A minibinder for a phospholipid N-methyltransferase

The binder covered a largely hydrophobic surface of its target, formed by a helix near the N-terminus and several loops, with charged side chains among the nonpolar ones. The target was the phosphatidylethanolamine/phosphatidyl-N-methylethanolamine N-methyltransferase from Hyphomicrobiales, and the binder had 64 residues and three helices.

Target sequence: MTELNAFAAQLLRRPRQVSALAPSSPTLCQLMAGQLPRWARRVAEFGPGTGNITREILKLGIDPGELFLYEVNPVFCRMLRDRHPDVTVFYEPAEALAYHGPQQVDAVVSGLPLLSMSAAQQQAILTAAFSRLGPDGVYIQFTYGLFSPLRRSVADSLGLEFTRSPRVWRNLPPAVVYVYRRKRN

Starting binder: RNVTAEEFFAIGTYVFARKLLKEIPPSVTDEHLAEDRREALAIVEAFEAAGIYTYEEAREILNQ

Structure prediction before any mutation:
């Protein structure tokens, strides 16, 4: 597990292979956006980077005025604003969804590297996300690892369950998509 | 070594698949992990049958 994660992180540190640094494959981006519920109208995206998943979300017909991006890299923020002028881009960390932006979203789509984050960081991000998700809302996350990137303690504290996609081998590194939602009674 | 983008992708996929085979035992019962293992095995077998790079050469290319 840790060796696979270290391998994936090593690939991400190779800037000359820039197309392999982010979930840029069309297949992965389409799978990520495709997890949106058909009824979803308002979407937050965490860590959109250069906007490859952002584009797929918009292609599905999400109104640009109903898509809210949270990005901490100022270069990516400028790029996203230039490419998608009608989409709201917050130069803020993902936790800011709890305080800035829409009062409720139907889904969160995350490009954040959850697997490399501490339990405390995951708790802060997922607590913020689920504070704005309705009871049927979903949190959509990709990972390169074998297992759910969300720590069991964090998932349990929020009452979450998940589903997992087949692995997308047409991505470097190969990735899977996890969808988290609140457990039902 | 100098490799094409397509070769780099194939090499990266191969090395990842080899590591998955080490991590997932053949006796695994989890459906998702068993599927990962089957796909990884097919990739490794195809790559090694081509015989262009050894596993050690593939790892070295990725670490450039």
């Amino acid at each position: 597990m840790t060796e696979l994660n270290a391998f994936a992180a090593q690939l991400l540190r190779r800037p000359r292979q820039v197309s392999a640094l982010a979930p840029s494959s069309p297949t992965l981006c389409q799978l990520m956006a495709g997890q949106l519920p058909r009824w979803a109208r308002r979407v937050a995206e965490f860590g959109p980077g250069t906007g490859n998943i952002t584009r797929e979300i918009l292609k599905l017909g999400i109104d640009p005025g109903e898509l809210f991006l949270y990005e901490v890299n100022p270069v990516f923020c400028r790029m996203l604003r230039d490419r998608h002028p009608d989409v709201t881009v917050f130069y803020e960390p993902a936790e800011a969804l709890a305080y800035h932006g829409p009062q409720q979203v139907d889904a969160v789509v995350s490009g954040l590297p959850l697997l490399s984050m501490s339990a405390a960081q995951q708790q802060a991000i997922l607590t913020a996300a689920f504070s704005r998700l309705g009871p049927d809302g979903v949190y959509i996350q990709f990972t390169y690892g074998l297992f759910s990137p969300l720590r069991r303690s964090v998932a349990d504290s929020l009452g979450l369950e998940f589903t997992r996609s087949p692995r997308v081998w047409r991505n470097l590194p190969p990735a899977v998509v996890y969808v988290y939602r609140r457990k039902r009674n | 070594r100098n490799v094409t983008a397509e070769e780099f992708f194939a090499i990266g996929t191969y090395v990842f698949a080899r590591k998955l085979l080490k991590e997932i035992p053949p006796s695994v019962t989890d459906e998702h992990l068993a599927e990962d293992r089957r796909e990884a095995l097919a990739i490794v077998e195809a790559f090694e049958a081509a015989g262009i790079y050894t596993y050690e050469e593939a790892r070295e290319i990725l670490n450039q």

All structures and outcomes here came from computer predictions of the interface, not from measurements.

At the start, the binder's first helix lay against target Leu4, Phe7, Leu146 and the loop from Arg167 to Pro174. Its second helix met target Leu146, Phe147, Arg164, Arg167 and Trp169. Each mutant was made from the best binder so far, the template, and compared with it.

The first edit, leucine 20 to glycine, greatly reduced predicted binding. Leu20 had rested on target Leu146 and Trp169, and the mutant could not be placed reliably on the target. Glycine has no side chain to cover these hydrophobic residues and also tends to loosen a helix, so both effects may have contributed.

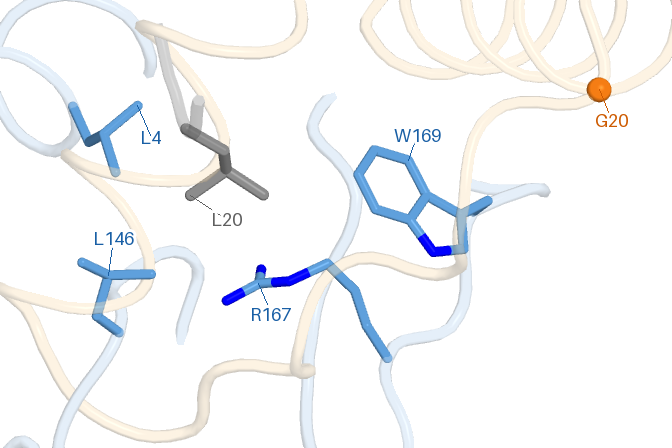
Leucine 20 to glycine, overlaid on the template's pose, with the old side chain gray, the new residue orange and target Leu4, Leu146, Arg167 and Trp169 blue. The close-ups each come from a single predicted structure, whose polar contacts are dashed; the text follows the consensus of the predictions, so the two can differ.

Changing glutamate 35 to methionine left predicted binding essentially unchanged. On the second helix, Glu35 had only grazed target Pro166, whereas methionine settled against it and the binder shifted. The added nonpolar contact was apparently not enough to matter, and the edit was not kept.

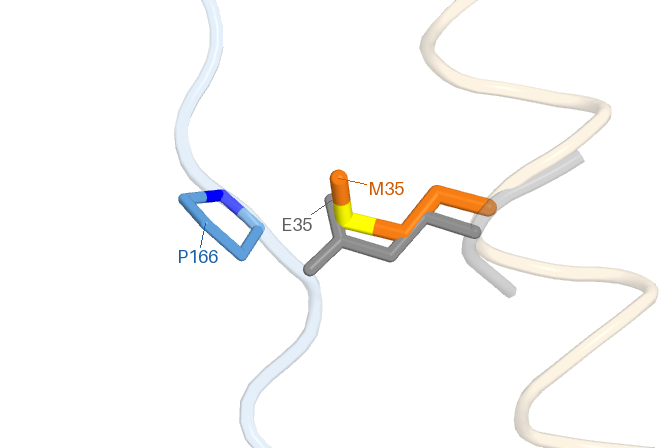
Glutamate 35 to methionine beside target Pro166.

A mutant combining leucine 33 to valine, alanine 40 to leucine and glutamine 64 to asparagine scored far below the template. The shorter Val33 still touched target Phe147 but no longer reached Leu146. Leu40 stayed on target Trp169, but the binder moved and its Phe16 and Ala17 lost that ring. Position 64 had no lasting contact in either form. Lost packing at 33 or crowding at 40 could explain the result.

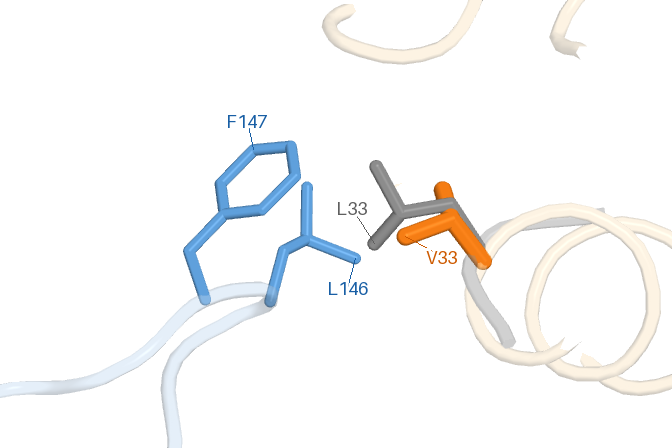
Leucine 33 to valine near target Leu146 and Phe147, with the template overlaid on the mutant's pose.

With glutamate 35 to arginine, the design was more likely to bind, by the model. Arg35 lay against target Pro166, and the binder shifted so that its Glu23 reached target Leu146. Methionine had also met the proline without benefit, so the gain may have come from the altered charge or the particular shift. Arg35 entered the template.

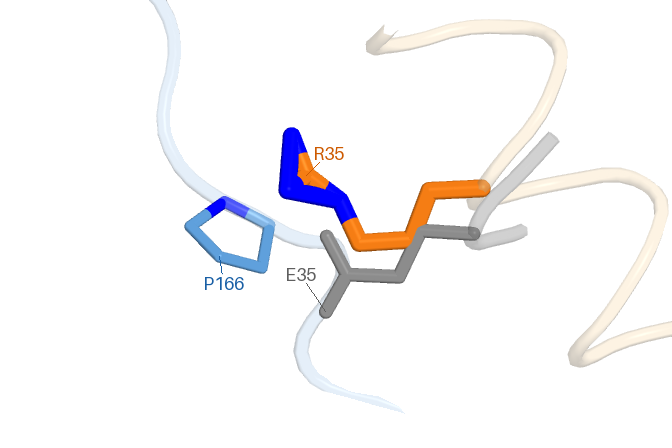
Glutamate 35 to arginine beside target Pro166.

Together, glutamate 6 to leucine, phenylalanine 8 to serine and isoleucine 24 to leucine were predicted to be very damaging. The ring of binder Phe8 had covered target Ala8, Leu12 and Leu172, while the small, polar serine held none of them. Position 6 still had no stable partner, and position 24 kept target Leu146. Losing the ring was the likeliest cause, though it was not tested alone.

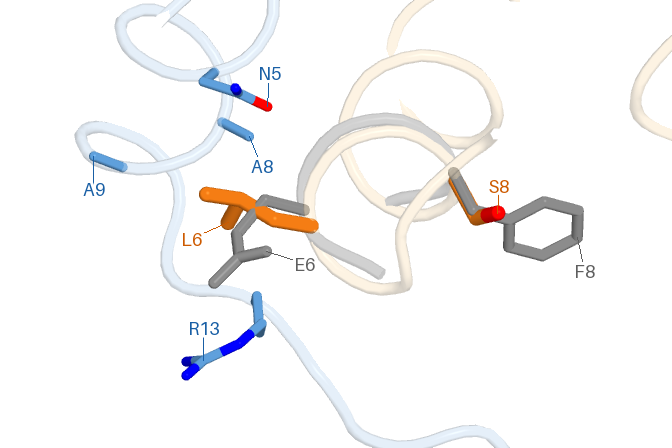
Glutamate 6 to leucine and phenylalanine 8 to serine near target Asn5, Ala8, Ala9 and Arg13, with the template overlaid on the mutant's pose.

Leucine 62 to valine, in the third helix, was predicted to be tolerated, without gain. Leu62 had only brushed target Leu11 and Leu12, so there was probably little to lose. Valine made no persistent contact, while binder Ala10 picked up target Leu11. The template stayed as it was.

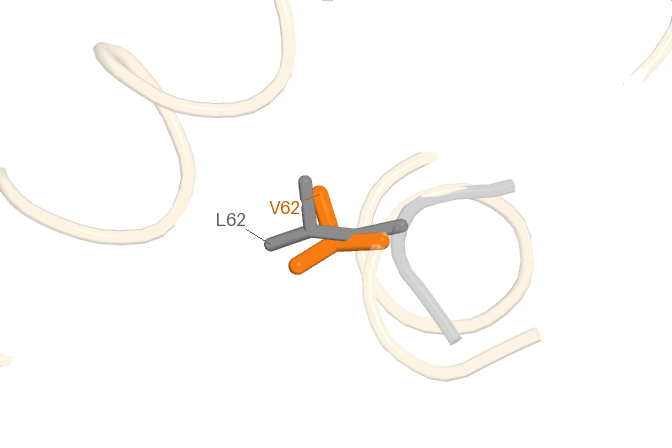
Leucine 62 to valine, with the template overlaid on the mutant's pose and no target residue near enough to draw.

The edit of isoleucine 52 to lysine greatly improved predicted binding. Neither residue at this loop position made steady contact with the target, so local contacts did not explain the gain. The binder did shift: its Val15 and Phe16 gained contact with target Phe7, and Phe16 with target Leu4, while its Glu23 left target Leu146. Lysine suits solvent better than isoleucine and may have acted indirectly, through the binder's fold. Lys52 was carried forward.

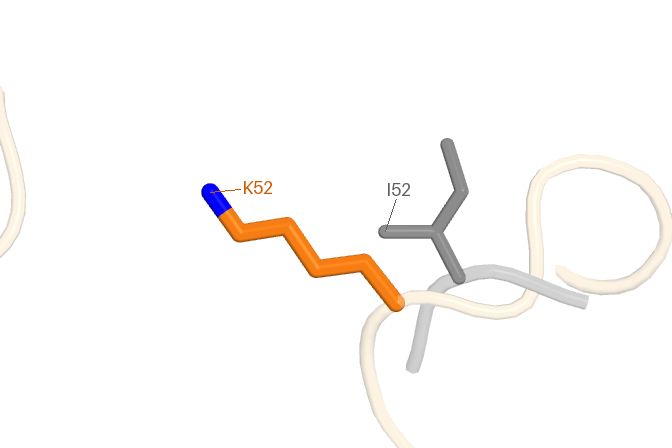
Isoleucine 52 to lysine, with no target residue near enough to draw.

Changing arginine 35 to valine gave a mutant that scored level with the template. Valine lost target Pro166, binder Phe9 lost target Leu21, and a salt bridge between binder Lys19 and target Glu3 disappeared. These contacts seemed dispensable in this background, but with nothing gained, Arg35 stayed.

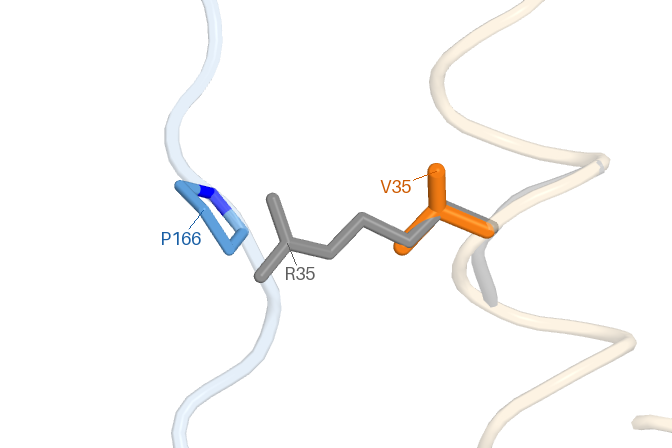
Arginine 35 to valine beside target Pro166.

Glutamate 23 to isoleucine was expected to leave affinity about the same. At the end of the first helix, Glu23 had touched target Leu4 and hydrogen-bonded to the backbone of target Glu3 and Leu4. Isoleucine gave up those bonds and lay against both Leu4 and Leu146 of the target. This looked like an even trade of polar for hydrophobic contact, and Glu23 was retained.

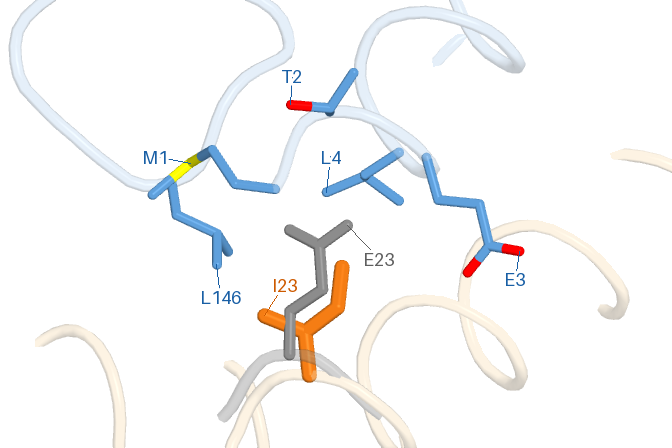
Glutamate 23 to isoleucine among target Thr2, Glu3, Leu4 and Leu146.

Phenylalanine 16 to alanine made the design less likely to bind, by the model. From the first helix, Phe16 had spanned target Leu4 and Phe7 and the loop residues Arg167, Trp169, Pro173 and Pro174. Alanine reached only Pro174, and the binder shifted, losing contacts at its Phe8, Phe9 and Val15. A large aromatic ring appeared well suited to bridging the target's helix and loop.

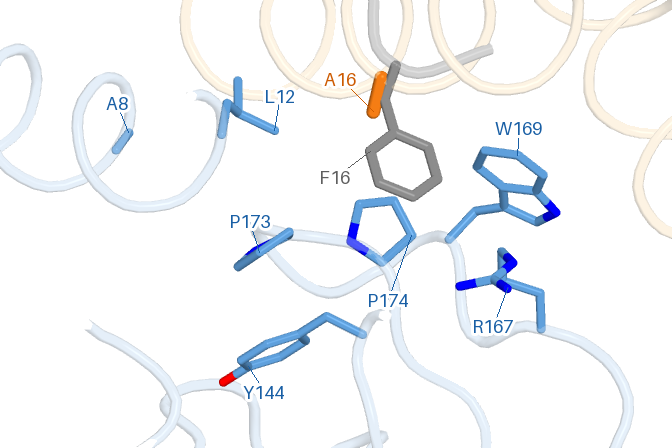
Phenylalanine 16 to alanine near target Tyr144, Arg167, Trp169, Pro173 and Pro174.

The combination of glutamate 23 to aspartate, aspartate 36 to serine and alanine 40 to isoleucine was expected to reduce affinity sharply. No dependable binding arrangement emerged. Binder Asp36 had formed salt bridges with target Arg164 and Arg167, which a neutral serine cannot make. The shorter Asp23 might also have missed the target backbone, and Ile40 might have crowded target Trp169, but the effects could not be separated.

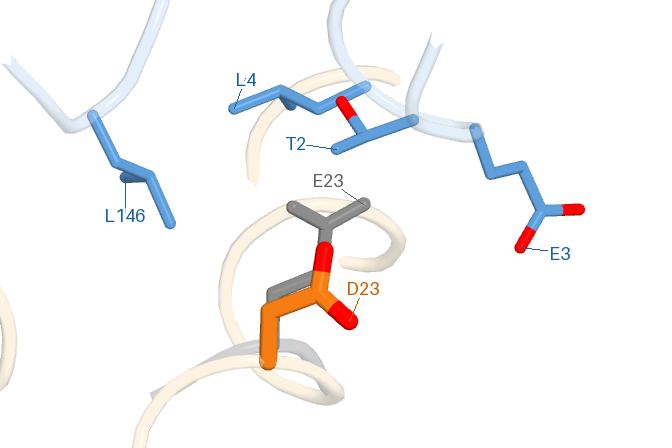
Glutamate 23 to aspartate, overlaid on the template's pose, near target Thr2, Glu3, Leu4 and Leu146.

On its own, alanine 40 to glutamine scored far below the template. The methyl group of Ala40 had sat against target Trp169, and with the longer, polar glutamine the binder's placement became uncertain. The position probably had room only for a small side chain, which also fitted the mutants carrying leucine or isoleucine there.

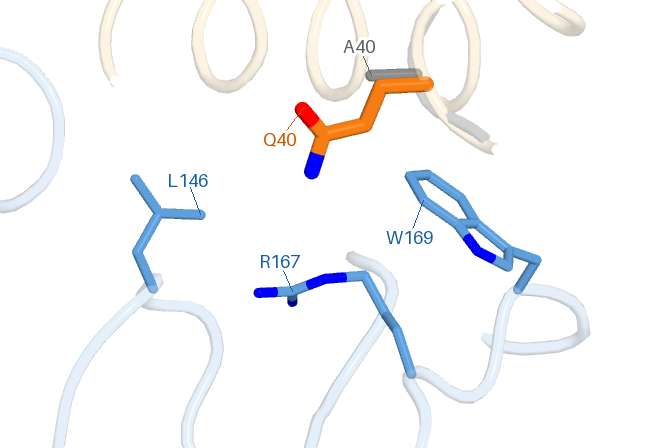
Alanine 40 to glutamine near target Leu146, Arg167 and Trp169.

Phenylalanine 9 to serine, leucine 20 to methionine and leucine 62 to valine together improved predicted binding. Phe9 had leaned on target Leu21, Arg170, Asn171 and Leu172. Serine kept Leu21 and formed hydrogen bonds to target Ser19 and the backbone of Ala20 and Leu21, while binder Ala5 gained a backbone hydrogen bond with target Ala20. The smaller side chain may have let the helix approach this loop.

The flexible Met20 kept leucine's contacts with target Leu146, Arg167 and Trp169 and added Leu4. Val62 kept target Phe7 and Arg14 and added a hydrogen bond from its backbone to target Gln10, although that edit alone had been neutral in an earlier template. No single edit could take the credit, and all three entered the template.

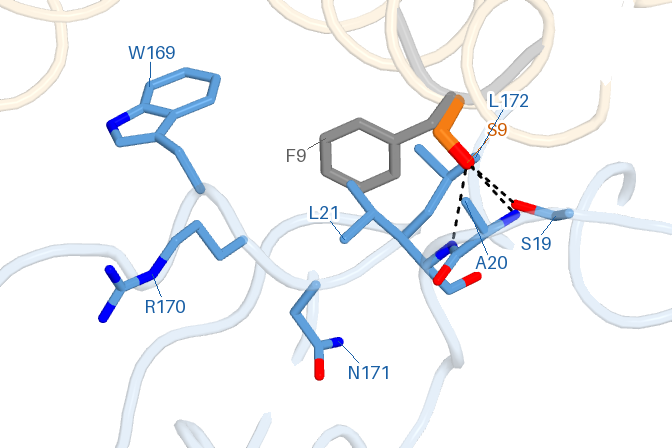
Phenylalanine 9 to serine between target Ser19 to Leu21 and Trp169 to Leu172.

A mutant with serine 9 to valine, lysine 19 to tryptophan and isoleucine 43 to phenylalanine scored below the new template. Val9 touched target Val18, Leu21 and Leu172 but lacked serine's hydrogen bonds, and binder Ala5 lost target Ser19 and Ala20. Position 19 traded target Phe7 for Leu4 and Leu146, and position 43 lost target Trp169. The new hydrophobic contacts apparently did not repay these losses.

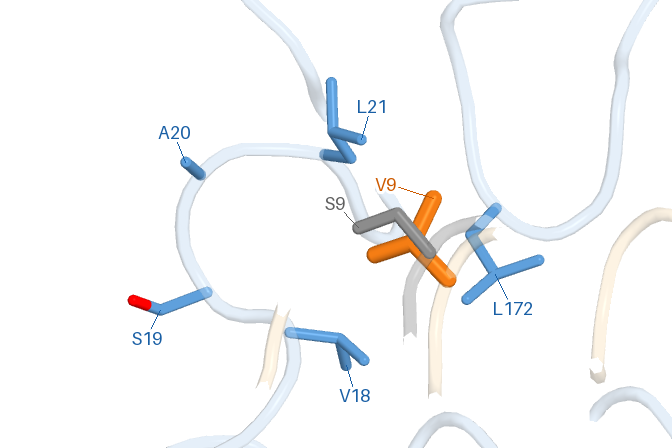
Serine 9 to valine near target Val18, Ser19, Ala20, Leu21 and Leu172.

Threonine 13 to tyrosine was predicted to be highly damaging. Thr13, on the first helix, had rested against target Trp169. Tyrosine instead hydrogen-bonded to that residue's backbone and reached target Leu172 and Pro174, but the binder moved and its Ala5 came away from target Ser19 and Ala20. The bulky ring probably gained its own contacts at the expense of the wider fit.

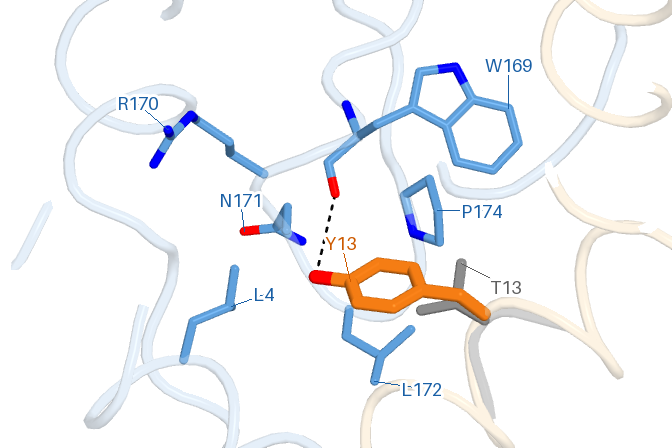
Threonine 13 to tyrosine near target Trp169, Leu172 and Pro174, with the template overlaid on the mutant's pose.

With phenylalanine 16 to proline, lysine 19 to isoleucine and arginine 35 to tyrosine, the design was much less likely to bind, by the model. No trustworthy complex was predicted. Proline removed the bridging ring at 16 and probably distorted the first helix. The other edits may also have contributed, since Lys19 had touched target Phe7 and Arg35 had touched target Pro166.

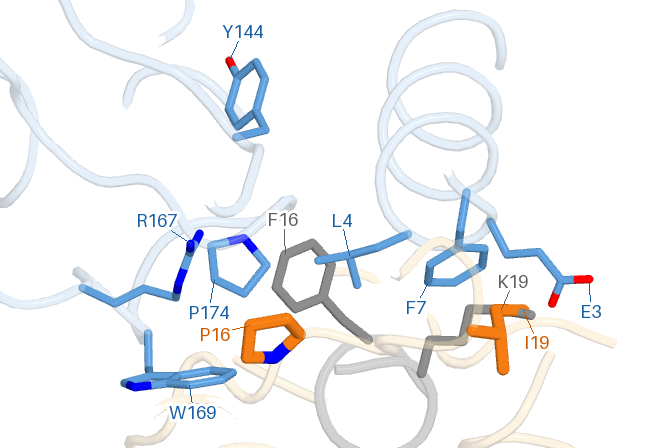
Phenylalanine 16 to proline and lysine 19 to isoleucine, overlaid on the template's pose, near target Leu4, Phe7, Arg167, Trp169 and Pro174.

The best design overall carried Ser9, Met20, Arg35, Lys52 and Val62. It scored far above the starting binder, and its interface was predicted with confidence.

Final binder: RNVTAEEFSAIGTYVFARKMLKEIPPSVTDEHLARDRREALAIVEAFEAAGKYTYEEAREIVNQ

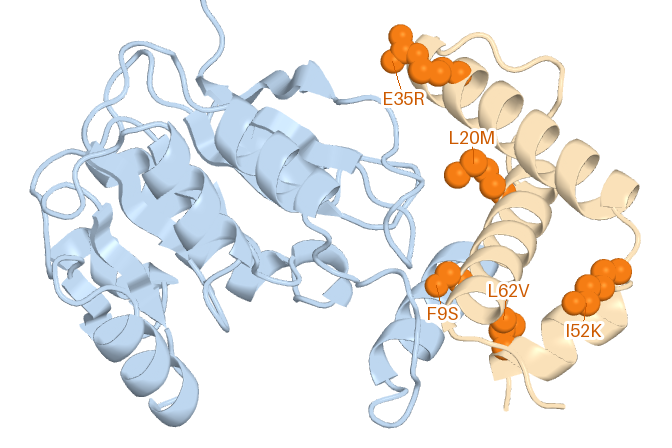
The whole final complex, with the target pale blue, the binder pale orange and side chains that differ from the start as orange spheres.

Overall, the predictions favored a binder that surrounded target Trp169 and covered the nearby Leu4, Phe7 and Leu146. On the binder, this meant an aromatic ring at 16, a long hydrophobic side chain at 20 and compact residues at 13 and 40. Less directly, the combined mutants supported phenylalanine at 8, a small hydrogen-bonding residue at 9, aliphatic side chains at 33 and 43, and an acid at 36 facing target Arg164 and Arg167. Lysine was favored at binder position 52, outside the interface, and arginine helped at 35, although that position and 23 accepted other side chains. The changes to avoid, by the model, were stripping the large side chains from 16 or 20, putting glycine or proline in the first helix, and adding bulk at 13 or 40 beside target Trp169.